The target, a bacterial YhcH/YjgK/YiaL family protein: MIIDALTNMEFYKGLNERLYKGLKFLKETDVASLPVGRYEIDGDEVVALVQAYDTRLADECRWEAHYTYTDIQYVVEGSEKMGWNTLDGVVKTEDRPEDDVYFFDAEGDHFVVRAGQFAVFTPQDAHRPGLAVDGPAPIKKVVVKVAM

The starting design, an 89-residue minibinder: MKEMRTLEEIFEEMKKVLKKGIEEAKKDPKVSEERKELIKKMYEMGQDELIDFLRDAARDSGEPSNPLFSKLMWKLLELYGEYYDLARQ

The predicted pose of the binder on its target:
Amino acid sequence: MIIDALTNMEFYKGLNERLYKGLKFLKETDVASLPVGRYEIDGDEVVALVQAYDTRLADECRWEAHYTYTDIQYVVEGSEKMGWNTLDGVVKTEDRPEDDVYFFDAEGDHFVVRAGQFAVFTPQDAHRPGLAVDGPAPIKKVVVKVAM
Amino acid sequence: MKEMRTLEEIFEEMKKVLKKGIEEAKKDPKVSEERKELIKKMYEMGQDELIDFLRDAARDSGEPSNPLFSKLMWKLLELYGEYYDLARQ
């Protein structure tokens, strides 16, 4: 798991080529002006998902993980609290393999991702997105799906 | 000159997308029966129910592996984004 500001993206250039393509897209594109939608950066290997929604209270937010894609979760506008842990001892409560996602009950550390910041979750990361910081509020977020 | 869409017009466009999706899914052997039933169920929803469903889906960062279903869902989520923006005016 990574959490950082987009201004520090050059530090990750050597980590993975497709991950860097995703970060570069976020830096070089006026994503604040993009409508909600799916945008191909590199075919299906690097895809941007522009999202807008209201954050929710913790009991409405689920723990999840992915099988294939790594997420870059970049906050464009607003703030979102996110949970993280390792996958040690997790037991699936719901499996959606056709959607590259599964859900489970878990505990973990929570942190706030603010406008201009991103979190990276690989298939090795349990994560819990969508939480309100100070009660439900609008957020604009870009999730870049990266096939590493 | 394009007409400005109302909330009801966006919902009707969602219904058109779903109707086409039902027919396309019948022809695609890679679309599971669970997925076909979900598309039909969404088509049968009223406006408030479909918007609630899509609001939840918009926060789910899953990415469907089936290209037909992925295309269908993102067409609906694009319309949901338009609905969300208009409804907050």

The site lies mostly on the target's strands, which present Arg38, the stretch from Leu49 to Asp54, Phe103 and Lys145. Target loops add Arg56, Glu64 and Tyr69, and a helical segment adds the acidic Glu98 and Asp99. All structures and effects on binding described here are computed predictions, not laboratory measurements.

Each step changes binder residues in the working design, the best one so far.

## Step 1: Arg35 and Asp56

Arg35 forms salt bridges with target Glu98 and Asp99, and Asp56 with target Arg56. What follows from changing Arg35 to Val and Asp56 to Trp?

Result: A large predicted loss. The model cannot place the binder reliably. Removing the charge pairs is a plausible cause, though neither change is tested alone.

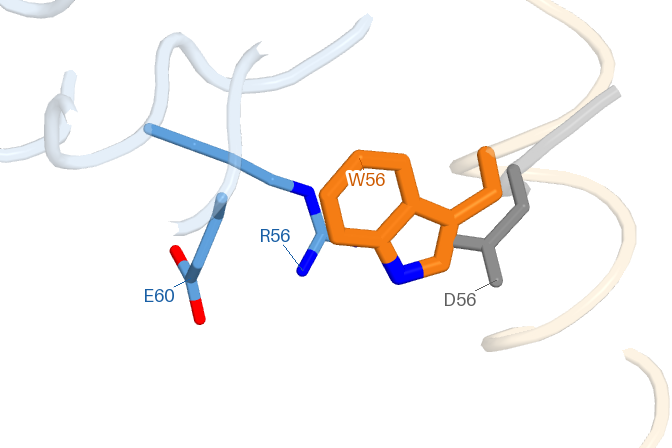
Asp56 to Trp near target Arg56 and Glu60, with the old side chain gray, the new one orange and target residues blue. In every panel, a dashed line is a polar contact in that particular model; the text counts only contacts that most of the models share.

## Step 2: Arg35 and Tyr80

Arg35 pairs with the target's acidic helix, while Tyr80 only grazes target Ala52. How do Arg35 to Phe and Tyr80 to Arg fare?

Result: The predicted loss is large, again with no trustworthy arrangement of the complex. A phenyl ring cannot supply arginine's charge, but Arg80 may share the blame.

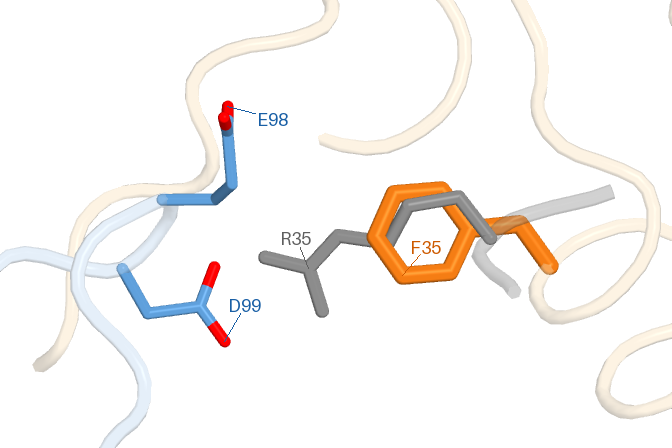
Arg35 to Phe beside target Glu98 and Asp99.

## Step 3: Ser61

In a binder loop, Ser61 hydrogen-bonds to target Glu64 and has a backbone hydrogen bond with target Lys145. What does Ser61 to Asn do?

Result: A predicted gain, and Asn61 joins the working design. It keeps the Lys145 bond and trades Glu64 for target Gln51. The longer amide, both donor and acceptor, may suit this polar spot better.

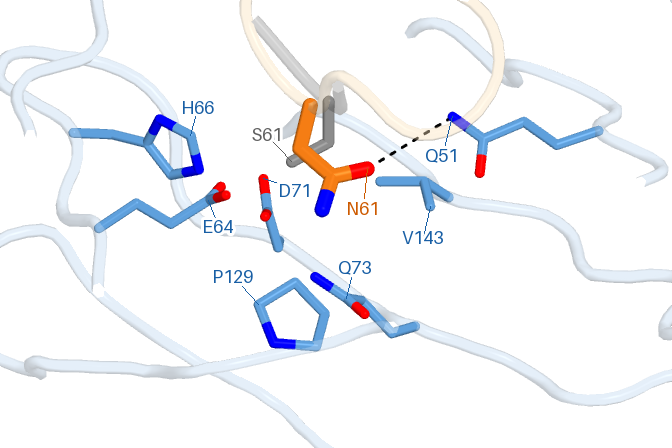
Ser61 to Asn among target Gln51, Glu64 and Val143.

## Step 4: Arg59 and Tyr84

Arg59, in helix 3, lies against target Tyr53 and the similarly charged Arg56. Tyr84, in helix 4, rests on target Ala52 and Tyr53, hydrogen-bonding to Asp54 and the Tyr53 backbone. What happens with Arg59 to Tyr and Tyr84 to Ile?

Result: The pair brings a predicted loss. Tyr59 preserves the packing and adds target Gly130, but Ile84 finds no lasting contact. Losing the ring and hydroxyl at 84 seems the likelier cause.

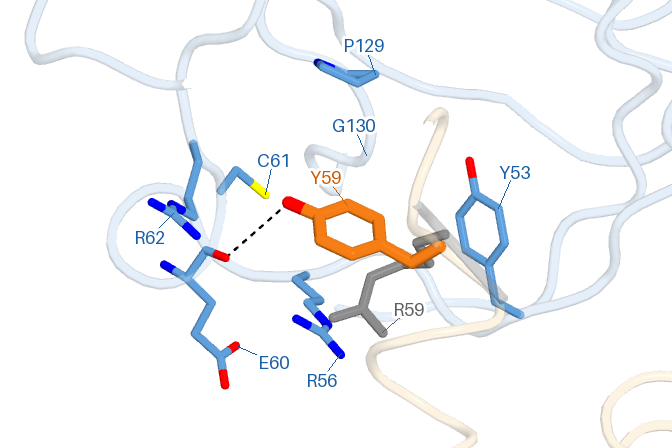
Arg59 to Tyr near target Tyr53, Arg56 and Gly130.

## Step 5: Arg35, Asn61 and Glu63

Arg35 pairs with target Glu98 and Asp99, Asn61 bonds to target Gln51 and Lys145, and the loop's Glu63 forms a salt bridge with target Arg38. Where do Arg35 to Tyr, Asn61 to Tyr and Glu63 to Gln lead?

Result: To a large predicted loss. Tyr35 still hydrogen-bonds to the acidic helix and Gln63 stays against target Tyr69, but their salt bridges vanish, and Tyr61 merely brushes Lys145. Neutral contacts may be poor substitutes for charge pairs here.

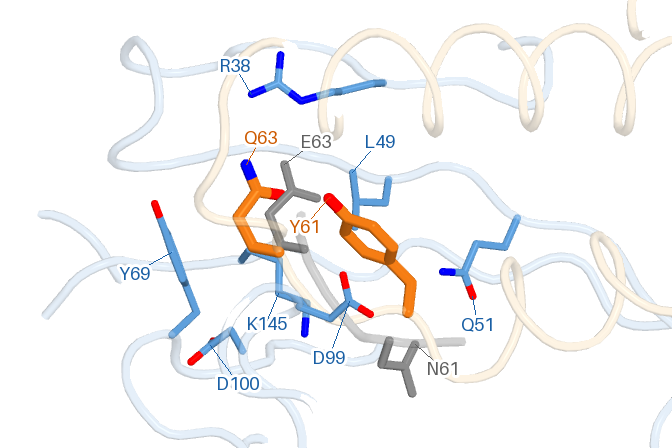
Glu63 to Gln and Asn61 to Tyr near target Arg38, Gln51, Tyr69 and Lys145.

## Step 6: Arg55, Gly62 and Leu72

Arg55 grazes target Arg56, Gly62 skims target His66, Asp99 and Val101, and Leu72 has no consistent target partner. What comes of Arg55 to Gln, Gly62 to His and Leu72 to Phe?

Result: A predicted gain, so all three are kept. Gln55 meets target Tyr53 and bonds to the Asp54 backbone, while His62 lies against target Asp99, Val101 and Phe103. Phe72 stays off the interface. Elsewhere, Tyr80 gains a bond to the target's Ala52 backbone, and Asp60 loses its salt bridge with target Arg96. Added packing probably helps, but no single change can claim the credit.

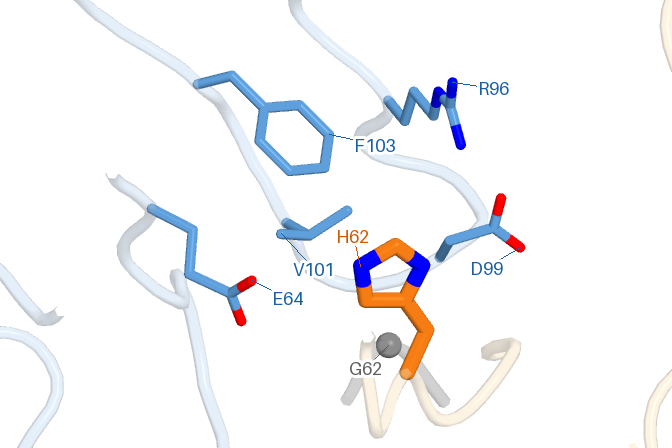
Gly62 to His beside target Asp99, Val101 and Phe103.

## Step 7: Leu77

Leu77, in helix 4, makes only glancing contact with target Val36. What is the effect of Leu77 to Asp?

Result: This single change causes a large predicted loss. Asp77 still grazes Val36, while Trp74 loses target Gly37 and His62 loses target Phe103. These shifts hardly explain the size. A charge in nonpolar surroundings, or aspartate's poor fit in helices, might.

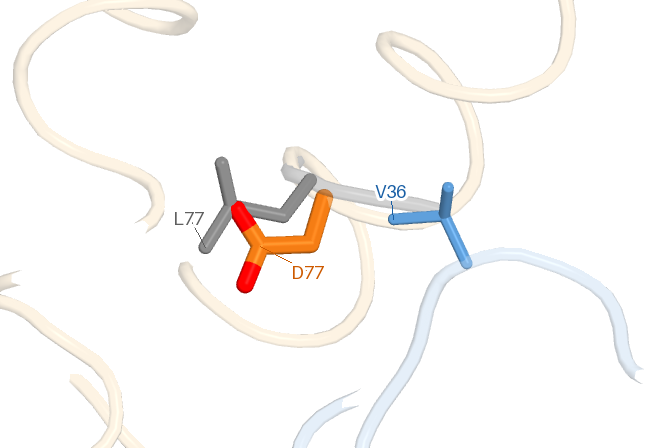
Leu77 to Asp next to target Val36.

## Step 8: Arg59 and Asp60

Arg59 leans on target Tyr53 and Arg56 and now bonds to the Asp54 backbone. Asp60 sits near another acid, target Glu64. How does the design respond to Arg59 to Asn and Asp60 to Ile?

Result: With a predicted loss. Ile60 reaches target Phe103, but His62 shifts off Phe103 and Val101, and Asn59 makes only faint contacts. Lost packing may outweigh any relief from repulsion.

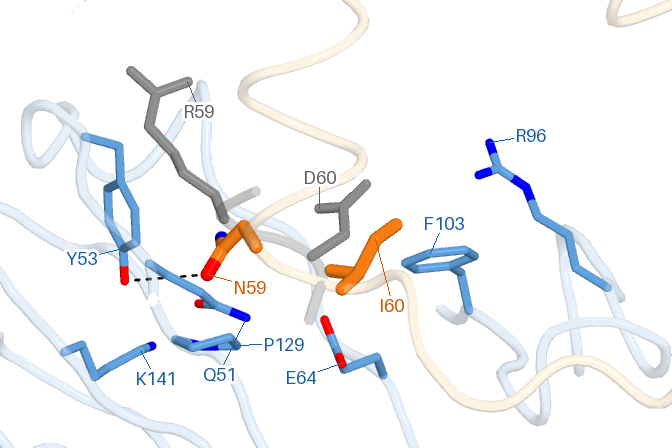
Arg59 to Asn and Asp60 to Ile near target Tyr53, Glu64 and Phe103.

## Step 9: His62 and Tyr80

His62 covers target Asp99, Val101 and Phe103, and Tyr80 bonds to the target's Ala52 backbone. What do His62 to Arg and Tyr80 to Trp bring?

Result: A large predicted loss follows. Arg62 retains Val101 and Phe103 but brings its charge near target Arg96. Trp80 rests on target Ala52 and Tyr53 without the hydrogen bond. Either the repulsion or the missing bond could be responsible.

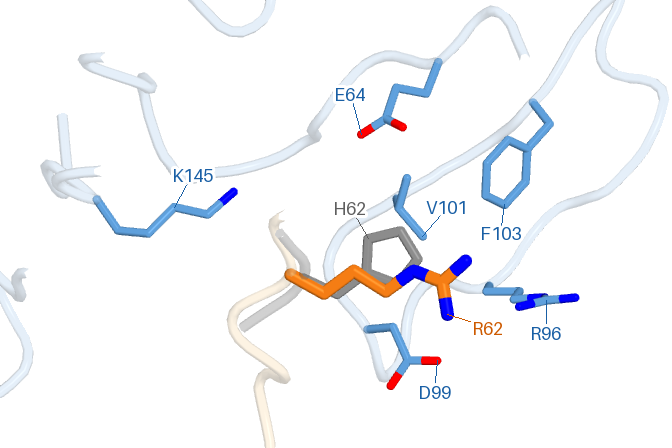
His62 to Arg near target Arg96, Val101 and Phe103.

## Step 10: Asp60 and Glu63

Asp60 neighbors target Glu64, while Glu63 pairs with target Arg38 and lies along Tyr69 and Lys145. What if we change Asp60 to Ala and Glu63 to Gln?

Result: The outcome is a predicted loss. Ala60 scarcely meets the target. Gln63 keeps the packing but offers Arg38 only a hydrogen bond, suggesting that the charge at 63 matters.

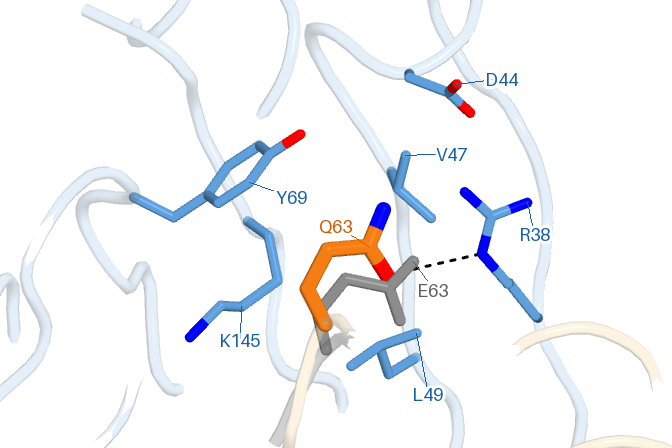
Glu63 to Gln among target Arg38, Tyr69 and Lys145.

## Step 11: Ser32 and Arg59

Ser32 hydrogen-bonds from a loop to target Glu98, and Arg59 engages target Tyr53, Arg56 and the Asp54 backbone. How do Ser32 to His and Arg59 to Lys turn out?

Result: They give a large predicted loss. His32 has no stable partner. Lys59 keeps Tyr53 but moves its hydrogen bond to the target's Glu60 backbone. Losing the Glu98 bond may be costly, and lysine's charge does not reproduce arginine's contacts.

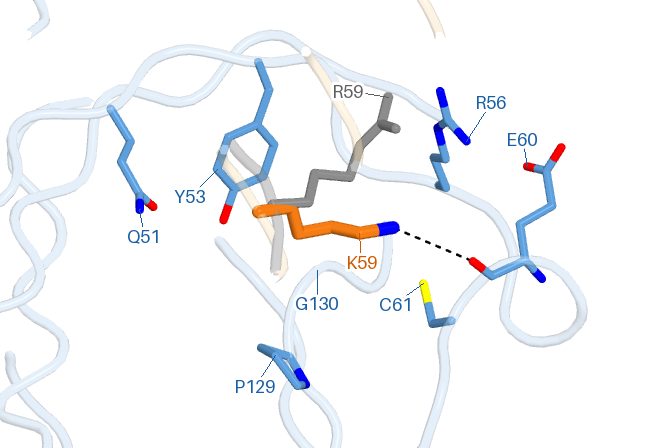
Arg59 to Lys near target Tyr53, Arg56 and Glu60.

## Step 12: Arg88

Near the binder's C-terminus, Arg88 forms a salt bridge with target Asp54. What does Arg88 to Gln do?

Result: Predicted binding is essentially unchanged, and Arg88 stays. Gln88 only brushes target Asp54 and Pro138. This bridge appears dispensable, perhaps because water screens it.

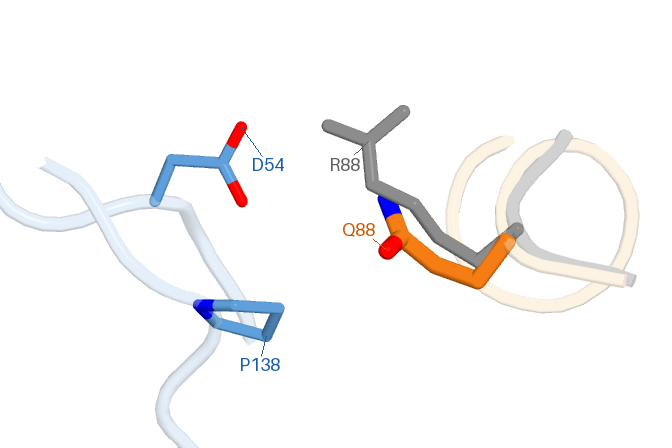
Arg88 to Gln beside target Asp54 and Pro138.

## Step 13: Pro64 and Tyr80

Pro64 lightly touches target Glu98 and Asp99, and Tyr80 bonds to the target's Ala52 backbone. What follows Pro64 to Arg and Tyr80 to Leu?

Result: A large predicted loss, with the binder's placement left uncertain. Proline may hold the loop in shape, and leucine lacks tyrosine's hydroxyl, but both explanations are conjecture.

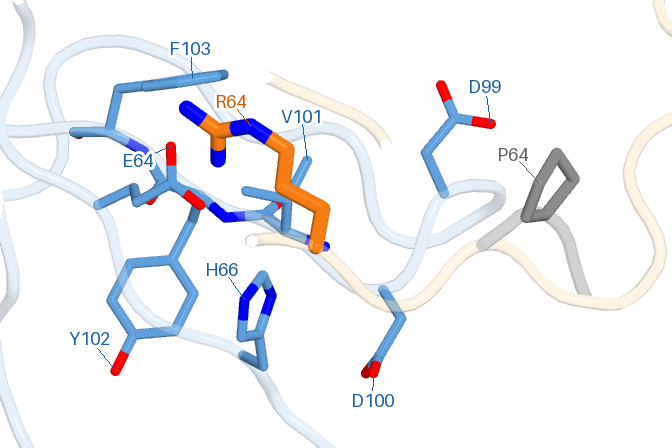
Pro64 to Arg, overlaid on the working design's pose, near target Asp99, Asp100 and Val101.

## Step 14: Asp60, Glu63 and Tyr84

Asp60 lies near target Glu64, Glu63 pairs with target Arg38, and Tyr84 bonds to target Tyr53 and Asp54. What about Asp60 to Ala, Glu63 to Lys and Tyr84 to Trp?

Result: Together they produce a large predicted loss. Ala60 loses touch with the target, and Lys63 keeps target Tyr69 but forfeits the salt bridge. Trp84 covers target Ala52, Tyr53 and Pro138 without hydrogen bonds. Packing alone seems unable to replace these polar contacts.

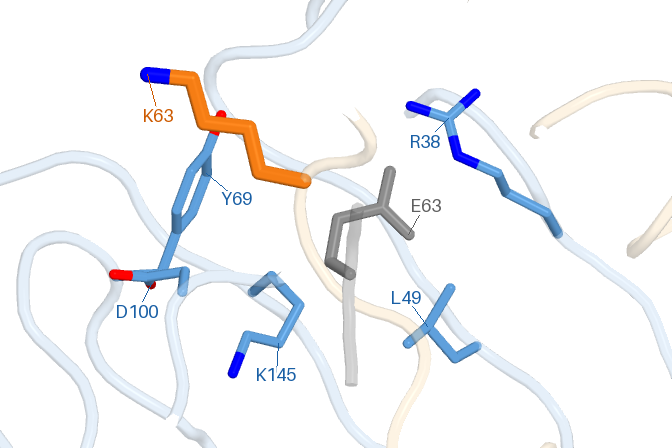
Glu63 to Lys near target Arg38, Tyr69 and Lys145.

## Step 15: Gln55, Asn61 and His62

Gln55 contacts target Tyr53 and Asp54, Asn61 meets target Val143 and Lys145, and His62 covers target Asp99, Val101 and Phe103. How do Gln55 to Arg, Asn61 to Ser and His62 to Ala compare?

Result: A predicted loss. Arg55 faces the like charge of target Arg56, and Ala62 reaches only Asp99, both plausible costs. Ser61 keeps its position's contacts and also bonds to target Gln51, so that bond is not unique to asparagine.

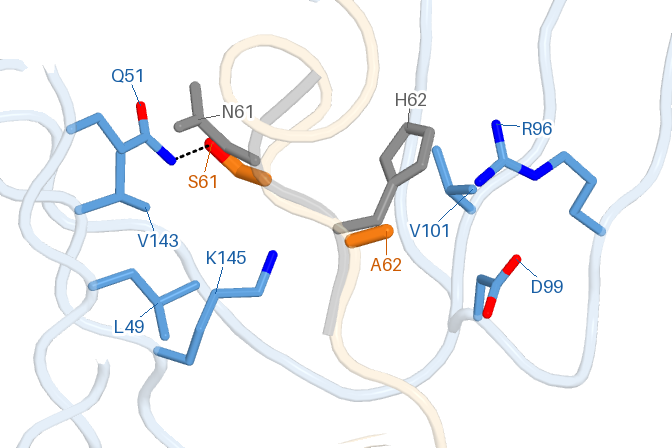
Asn61 to Ser and His62 to Ala among target Gln51, Asp99, Val101 and Val143.

## Step 16: Ala58 and Ser70

Ala58, in helix 3, skims target Gln51 and Tyr53, while Ser70, in helix 4, hydrogen-bonds to target Arg38. What happens with Ala58 to Leu and Ser70 to Asn?

Result: A predicted gain carries both into the working design. Leu58 presses against Gln51 and forms a backbone hydrogen bond with it. Asn70 keeps the Arg38 bond and adds packing there. A closer fit at either position may explain the gain, which comes even though His62 leaves target Phe103.

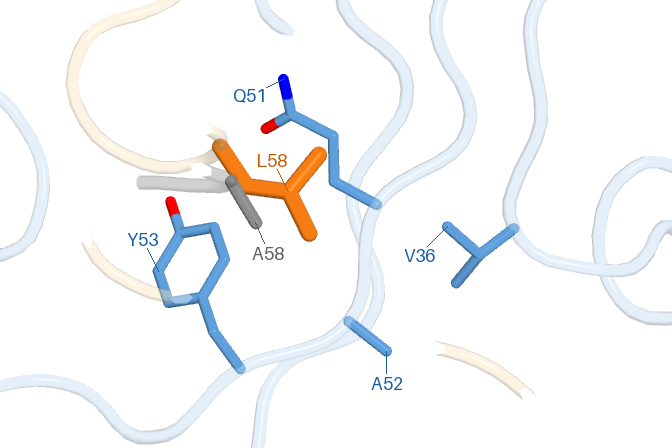
Ala58 to Leu beside target Gln51, Ala52 and Tyr53.

## Step 17: Ser32 and Gly81

Ser32 bonds to target Glu98, and Gly81, in helix 4, just reaches target Val36. Where do Ser32 to Tyr and Gly81 to Ile take the design?

Result: To a large predicted loss, with no dependable model of the complex. Either bulky side chain might crowd a spot suited to a small one, but there are no reliable contacts to confirm this.

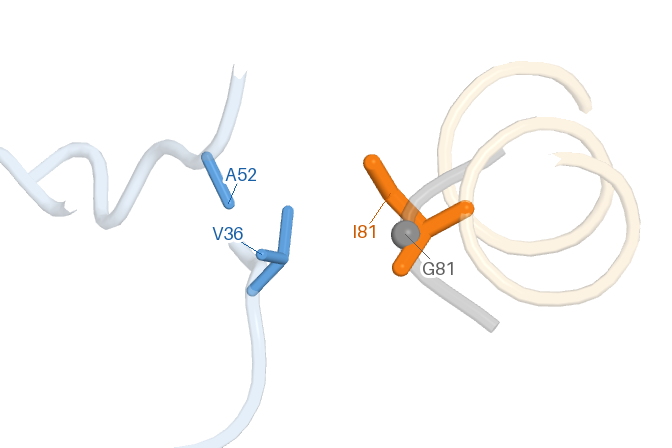
Gly81 to Ile near target Val36 and Ala52.

## The final design and what the target wants

The best design overall: MKEMRTLEEIFEEMKKVLKKGIEEAKKDPKVSEERKELIKKMYEMGQDELIDFLQDALRDNHEPSNPLFNKFMWKLLELYGEYYDLARQ

It carries Gln55, Leu58, Asn61, His62, Asn70 and Phe72, with a large predicted gain over the start and a confidently modelled interface.

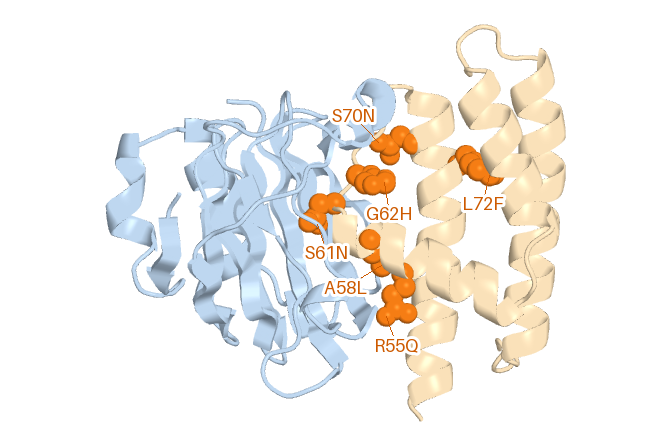
The final complex, with the target pale blue, the binder pale orange and side chains that differ from the start as orange spheres.

The predictions favor matched charges: arginine at binder position 35 for target Glu98 and Asp99, and glutamate at 63 for target Arg38. Binder Ser32 and Ser65 add hydrogen bonds to Glu98, and binder Asp56 pairs with target Arg56.

Along the target's strands, they favor packing combined with hydrogen bonding. Binder Gln55, Leu58, Arg59, Asn61, Tyr80 and Tyr84 provide this from target Gln51 to Asp54. Binder Asn70 and Trp74 lie against target Arg38, and His62 against target Asp99 nearby.

They disfavor aspartate at binder position 77, although Leu77 hardly contacts the target. Less certainly, because the changes come in groups, they disfavor removing the charge at 35 or 63, putting arginine at 55 or 62 beside target arginines, replacing Arg59, Pro64, Tyr80 or Tyr84, and adding bulk at 32 or 81.